# Swapping side chains in a nanobody against a UPF0033 protein

The target is a UPF0033 domain-containing protein from Oceanospirillaceae; the sequence here may be just one domain of it. The site is mostly strand, with neighboring loops and part of a helix, and mixes charged, polar and hydrophobic side chains.

Target sequence: MTSSLCHHPSPGLYSSPKTHKASVVSVQQEDKILDMTGVACPMPLLKTKLTLKGLDAGQILKVIATDSGSWRDIPKFVGNSSHRLVEQREDAGEYLFWIERGEG

The binder is a 116-residue nanobody with three binding loops, CDR1 to CDR3.

Starting sequence: QVQLVESGGGLVRTGGSLRLSCAASGSGADISLAKWYRQAPGLQREWIATITFTGRTKYASSVEGRFTGSRENEETVYLYLNNLEPEDTAVYYCEVFIQARGRSYWGQGTQVTVSS

None of these binders has been made or tested; all structures and binding effects are computed. Numbering is sequential along each chain and follows no antibody scheme.

At the start, CDR1 and CDR3 meet the target strand from Arg84 to Gln88, with binder Asp30 hydrogen bonding through its backbone to target Arg84, and binder Gln99 to the backbone of target Leu85. CDR2 reaches target Glu100, Asp31 and Gly58. Every swap is in the binder, and each mutant is built from and compared with the running best, initially the starting design.

## Phe53Arg and Arg56Asp

With Phe53Arg and Arg56Asp, predicted affinity falls sharply. In CDR2, Phe53 rests against target Arg84, while Arg56 forms a salt bridge with target Asp31 and hydrogen bonds to the target's Gly58 backbone. The mutant has no reliable pose, so its contacts are unknown. Each swap would put like charges together, a plausible cause of the loss.

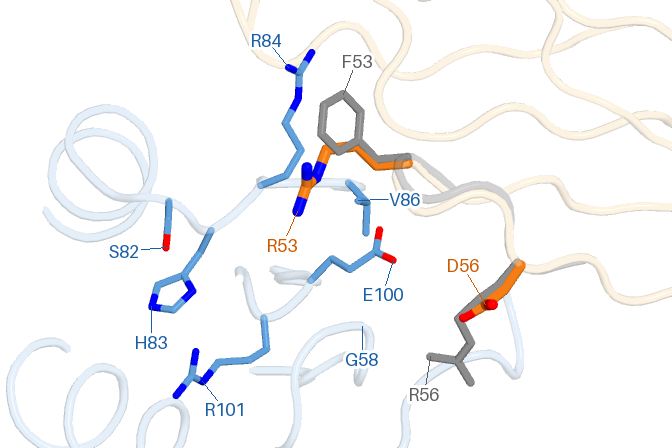
Phe53Arg and Arg56Asp on the earlier pose near target Arg84, Gly58 and Glu100, with old side chains gray, new ones orange and target residues blue. The close-ups each come from a single predicted structure, whose polar contacts are dashed; only those that persist from model to model count as bonds in the text.

## Ser32Ala and Arg56Thr

Ser32Ala with Arg56Thr leaves predicted affinity about the same. Ser32, in CDR1, hydrogen bonds to target Arg84 and the Leu85 backbone and touches Val86. The mutant docks differently, and neither Ala32 nor Thr56 keeps a steady contact. The tie therefore says little about whether the original pose can spare these side chains. The starting design stays.

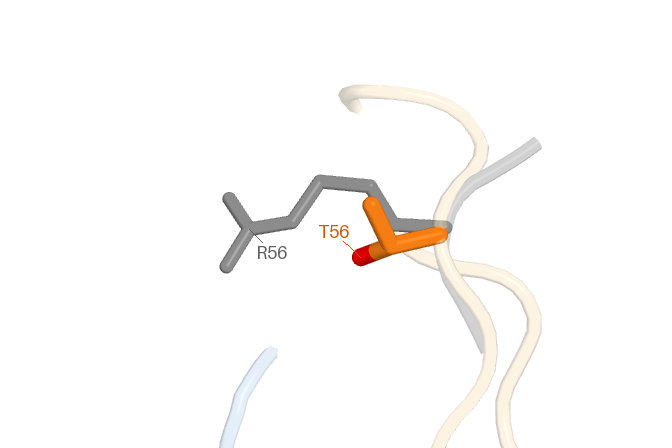
Arg56Thr with the old binder laid onto the new pose, where no target residue is near enough to draw.

## Lys35Phe and Phe97His

Combining Lys35Phe and Phe97His is computed to be strongly unfavorable. Lys35, in CDR1, lies against target Val27 and pairs with Glu87; Phe97, in CDR3, covers the target from Leu85 to Gln88. No dependable pose emerges. Phenylalanine cannot form the salt bridge, and histidine offers a smaller, more polar ring, so either swap could be responsible.

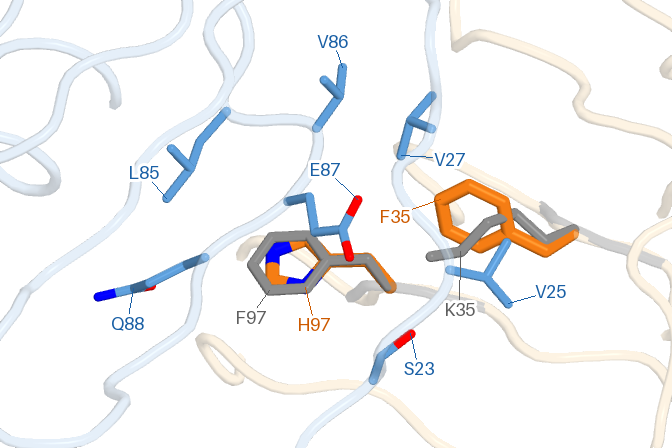
Lys35Phe and Phe97His on the earlier pose, near target Val27 and Leu85 through Gln88.

## Phe53Leu and Thr57Ser

Phe53Leu and Thr57Ser bring a large fall in predicted affinity, with no settled pose. Thr57, in CDR2, has no steady target contact to lose, so suspicion leans toward position 53. An aromatic face can lie against an arginine's flat, charged end, as Phe53 may on target Arg84, and leucine lacks that face. Thr57Ser could still affect the loop's shape.

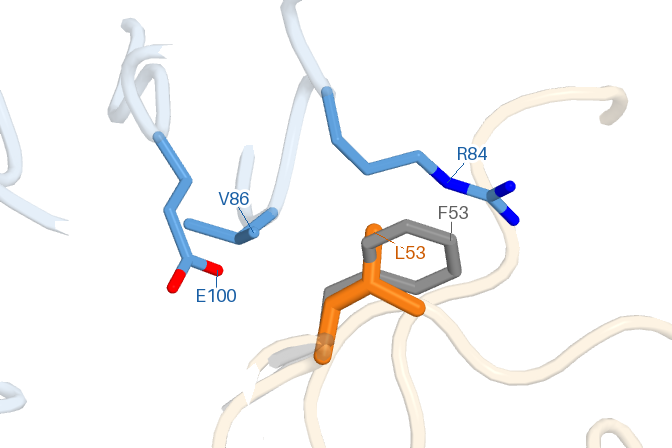
Phe53Leu on the earlier pose, beside target Arg84, Val86 and Glu100.

## Phe53Leu and Phe97Asn

Predicted affinity drops steeply for Phe53Leu with Phe97Asn. Both rings that lie on the target's Arg84 to Gln88 strand are gone, and the binder cannot be placed with confidence. Small, polar asparagine is probably a poor cover for target Leu85 and Val86, though its share of the loss is unknown.

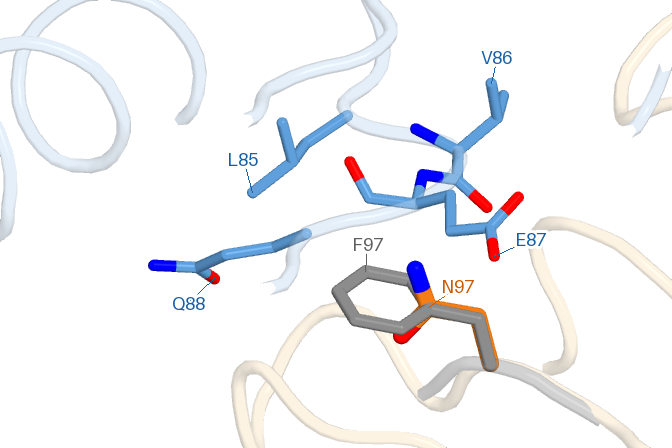
Phe97Asn on the earlier pose, next to target Leu85 through Gln88.

## Ser32Leu and Phe53Tyr

The pair Ser32Leu and Phe53Tyr is computed to be highly unfavorable, and its pose is uncertain. Leucine lacks the hydroxyl that suits Ser32 to bonding with target Arg84 and Leu85, and adds bulk close to the strand. Tyrosine keeps the ring at 53, making Ser32Leu the likelier cause, but the added hydroxyl may also fit badly.

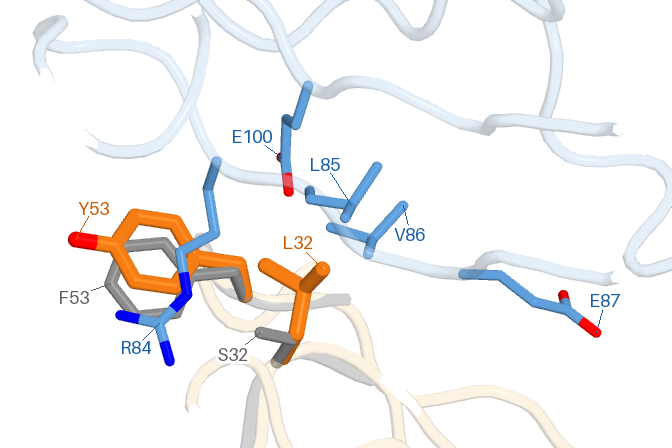
Ser32Leu and Phe53Tyr on the earlier pose, near target Arg84 through Glu87 and Glu100.

## Ser32Ala

On its own, Ser32Ala makes predicted affinity fall. Only the hydroxyl is removed, yet no convincing pose remains, which suggests that serine's hydrogen bonds to target Arg84 and Leu85 help hold this arrangement. The earlier tie with Arg56Thr involved another pose, which may not need them.

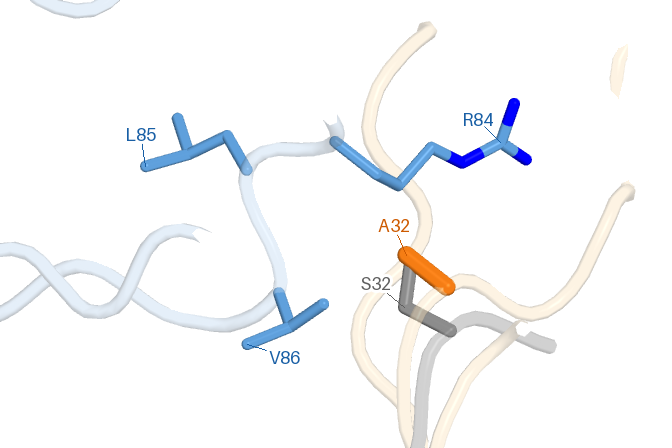
Ser32Ala beside target Arg84, Leu85 and Val86.

## Thr52Leu and Thr57Val

Thr52Leu together with Thr57Val lowers predicted affinity greatly. Thr52, in CDR2, hydrogen bonds to target Glu100, while Thr57 makes no lasting contact. Both lose their hydroxyls, and the mutant's placement is unresolved. A hydrophobic leucine beside the glutamate may leave its charge short of polar partners.

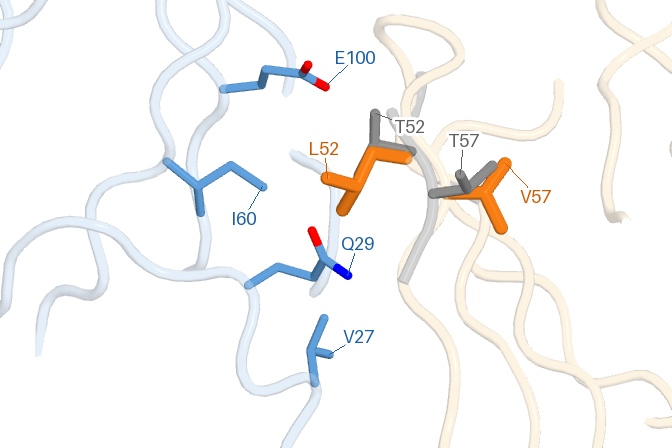
Thr52Leu and Thr57Val on the earlier pose, near target Val27, Gln29, Ile60 and Glu100.

## Leu33Met and Phe53Arg

Leu33Met paired with Phe53Arg is computed to be unfavorable. Leu33, in CDR1, sits against target Val86, and methionine preserves its hydrophobic character. Arginine at 53 would again face target Arg84, so repulsion is a reasonable guess, although there is no trustworthy pose in which to check it.

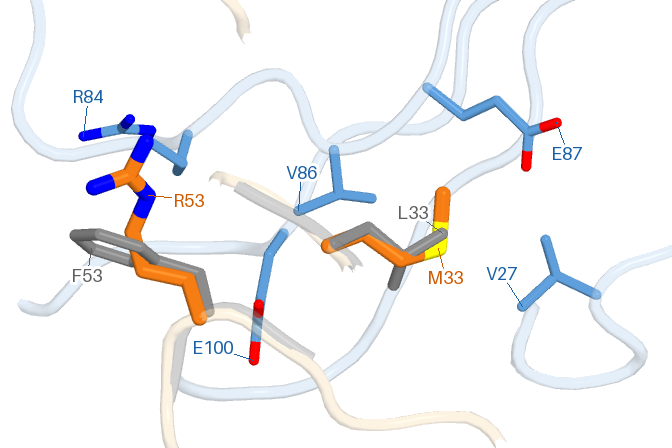
Leu33Met and Phe53Arg on the earlier pose, near target Arg84, Val86 and Glu100.

## Thr52Arg and Phe97Thr

A large loss of predicted affinity follows Thr52Arg and Phe97Thr, and the binder finds no clear pose. Arginine could in principle pair with target Glu100, but it is much longer than the threonine that bonds there. Threonine at 97, meanwhile, probably covers far less of the target strand than the ring does.

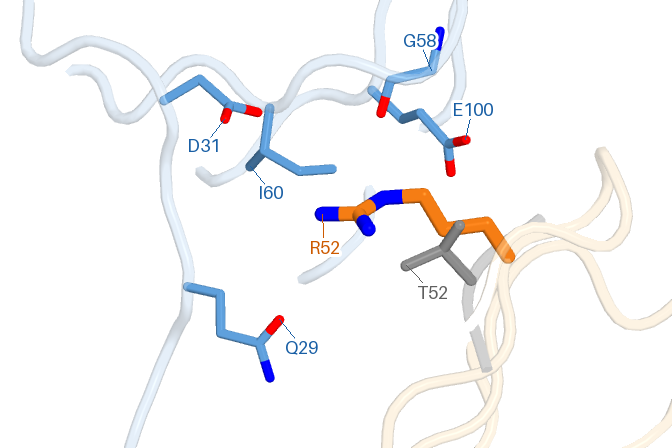
Thr52Arg among target Gln29, Asp31, Gly58, Ile60 and Glu100.

## Leu33Val and Thr57Ser

Predicted affinity falls with Leu33Val and Thr57Ser, each of which removes a carbon. The pose becomes doubtful. Valine may be too short to reach target Val86 as Leu33 does, though an indirect effect from position 57 cannot be excluded.

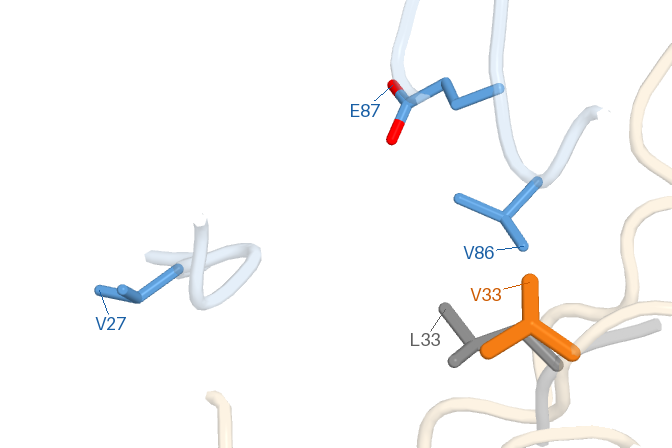
Leu33Val near target Val27, Val86 and Glu87.

## Leu33Val and Arg56Tyr

Leu33Val with Arg56Tyr is computed to be very unfavorable, again without a reliable pose. Besides the shorter side chain at 33, the binder loses the charge that pairs with target Asp31. That may explain why this loss exceeds the previous one, if the original pose depends on the salt bridge.

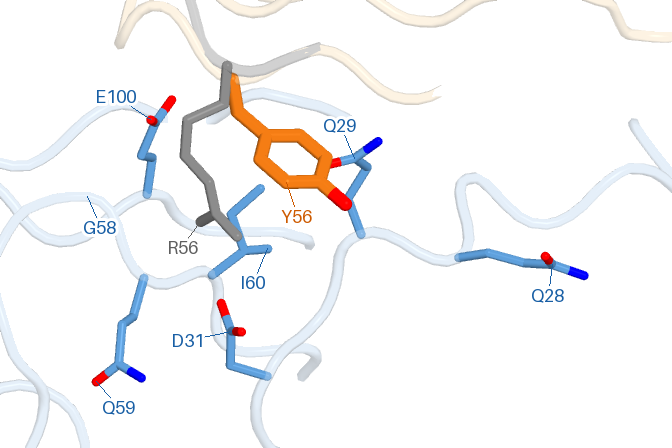
Arg56Tyr on the earlier pose, near target Gln29, Asp31 and Gly58.

## Ser32Met and Thr50Trp

Ser32Met and Thr50Trp together reduce predicted affinity and leave the docking uncertain. Methionine cannot reproduce serine's hydrogen bonds to the target strand. Thr50, in CDR2, only grazes target Val27 and Gln29, so there may be space to fill, but tryptophan could overfill it. The starting design is still the running best.

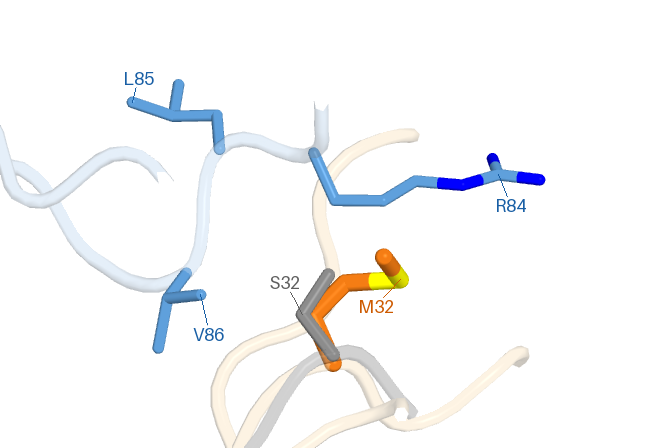
Ser32Met beside target Arg84, Leu85 and Val86.

## Leu33Met and Gly102Leu

With Leu33Met and Gly102Leu, predicted affinity rises. Met33 keeps leucine's contact with target Val86 and also reaches Gln29. In CDR3, the binder's Gly102 only brushes target Gln88, whereas Leu102 settles against it and against Pro75 in the helix. Both swaps seem to extend nonpolar contact without sacrificing a polar side chain, and neither can be credited alone. This mutant becomes the running best.

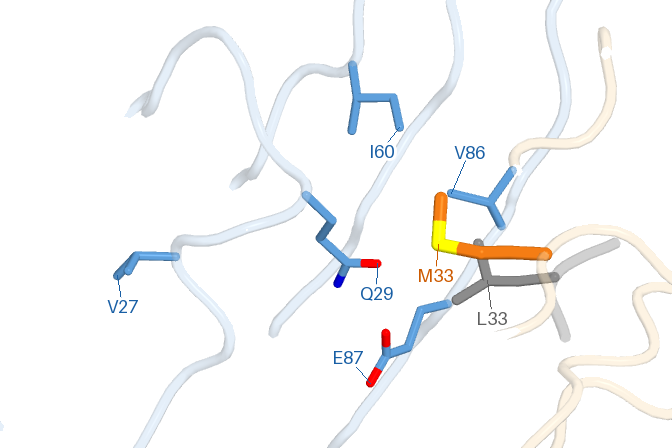
Leu33Met among target Val27, Gln29, Ile60, Val86 and Glu87.

## Thr50Leu

Thr50Leu is computed to be strongly favorable. Threonine hardly reaches target Gln29, but leucine lies against it. Binder Lys35 also gains a hydrogen bond to Gln29, and binder Lys58 recovers one to the target's Gln28 backbone that the starting design has. A moderately larger hydrophobic side chain probably fills a gap and steadies its polar neighbors. The swap joins Met33 and Leu102 in the running best.

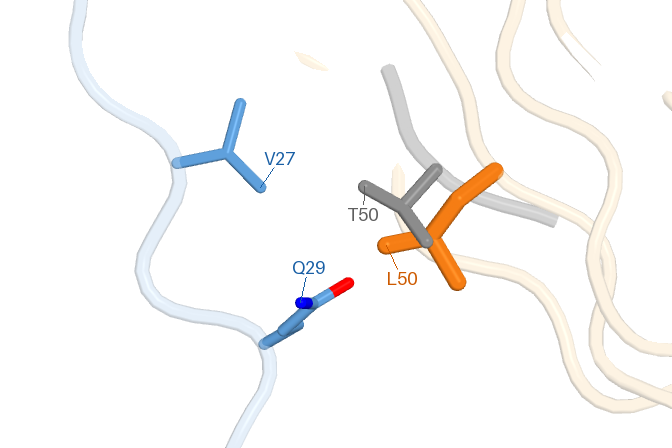
Thr50Leu beside target Val27 and Gln29.

## Phe53Trp and Thr54His

Predicted affinity rises with Phe53Trp and Thr54His, both in CDR2. Trp53 keeps the contact with target Arg84 and the backbone hydrogen bond to Glu100. His54 touches and hydrogen bonds to Glu100 as threonine does, adds a bond through its own backbone, and reaches target Gly58. Binder Thr52 loses its bond to Glu100. The broader ring at 53, the new contacts at 54, or both may outweigh that loss. Both swaps are carried forward.

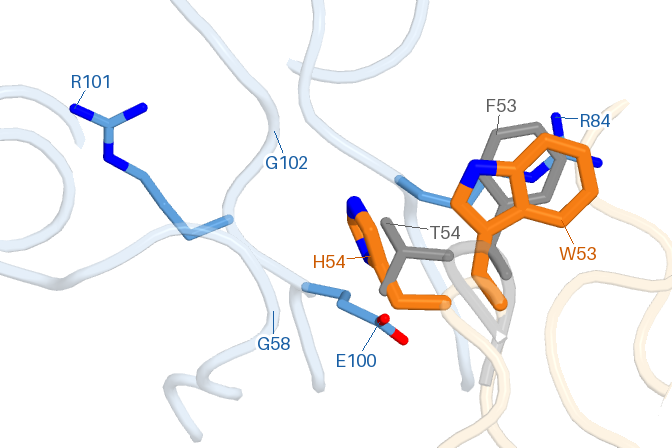
Phe53Trp and Thr54His near target Gly58, Arg84 and Glu100.

## Ser32Val and Phe97Tyr

Ser32Val with Phe97Tyr sends predicted affinity down sharply, and no credible pose is found. Valine, like the other replacements at 32, lacks the hydroxyl for bonding to target Arg84 and Leu85. Tyrosine retains the ring that spans target Leu85 to Gln88, though its hydroxyl may crowd the site. Neither swap is kept.

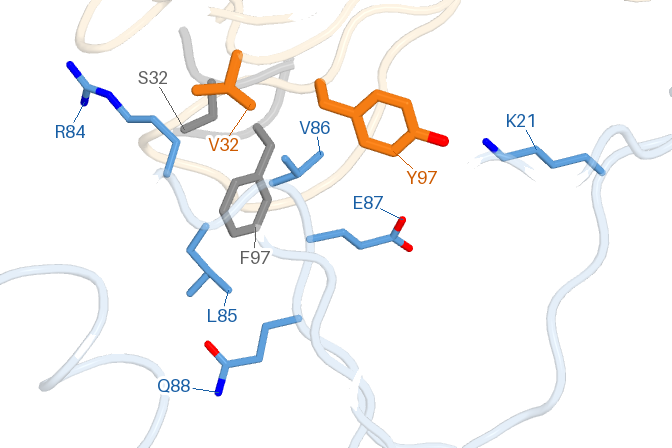
Ser32Val and Phe97Tyr on the earlier pose, near target Lys21 and Arg84 through Gln88.

## The resulting design

The best design overall carries Leu33Met, Thr50Leu, Phe53Trp, Thr54His and Gly102Leu. Its predicted affinity is far above that of the start, and its interface is modelled with confidence. In this model, framework Trp47 rests on target Val27, while Leu50 is no longer among the clear contacts, so part of its benefit may be indirect.

Final sequence: QVQLVESGGGLVRTGGSLRLSCAASGSGADISMAKWYRQAPGLQREWIALITWHGRTKYASSVEGRFTGSRENEETVYLYLNNLEPEDTAVYYCEVFIQARLRSYWGQGTQVTVSS

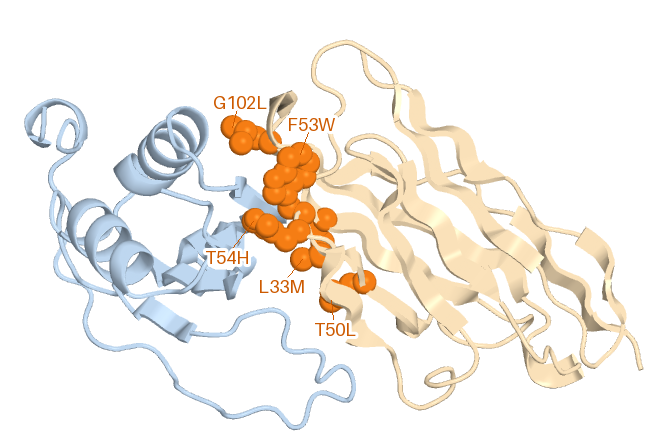
The whole final complex, with the target pale blue, the binder pale orange and side chains that differ from the start as orange spheres.

## What this target wants from a binder

Along the target strand from Arg84 to Gln88, the predictions favor a small hydroxyl side chain at binder position 32, a positive Lys35 opposite Glu87, and Phe97 lying across the strand, with Gln99 bonding to its backbone. Of these, only Ser32 is probed alone. Every mutant that replaces Phe97 loses heavily, but always with a second swap.

Around target Arg84 and Glu100, they favor a broad aromatic ring at binder 53 and a hydrogen-bonding side chain at 54, best seen as tryptophan with histidine. In this pose, binder Arg56 supplies the positive partner for target Asp31.

The predicted gains come from moderately larger side chains that keep existing contacts or firm up slight ones. Leucine at binder 50, near target Gln29, is the clearest case. Methionine at 33, on target Val86 and Gln29, and leucine at 102, on target Pro75 and Gln88, are favored as a pair.

The predictions argue against removing the hydroxyl at 32. More tentatively, since the evidence comes from paired swaps, they disfavor like charges facing target Arg84 or Asp31, a shorter side chain at 33, long or hydrophobic replacements for Thr52, and the loss of Lys35 or of the rings at 53 and 97.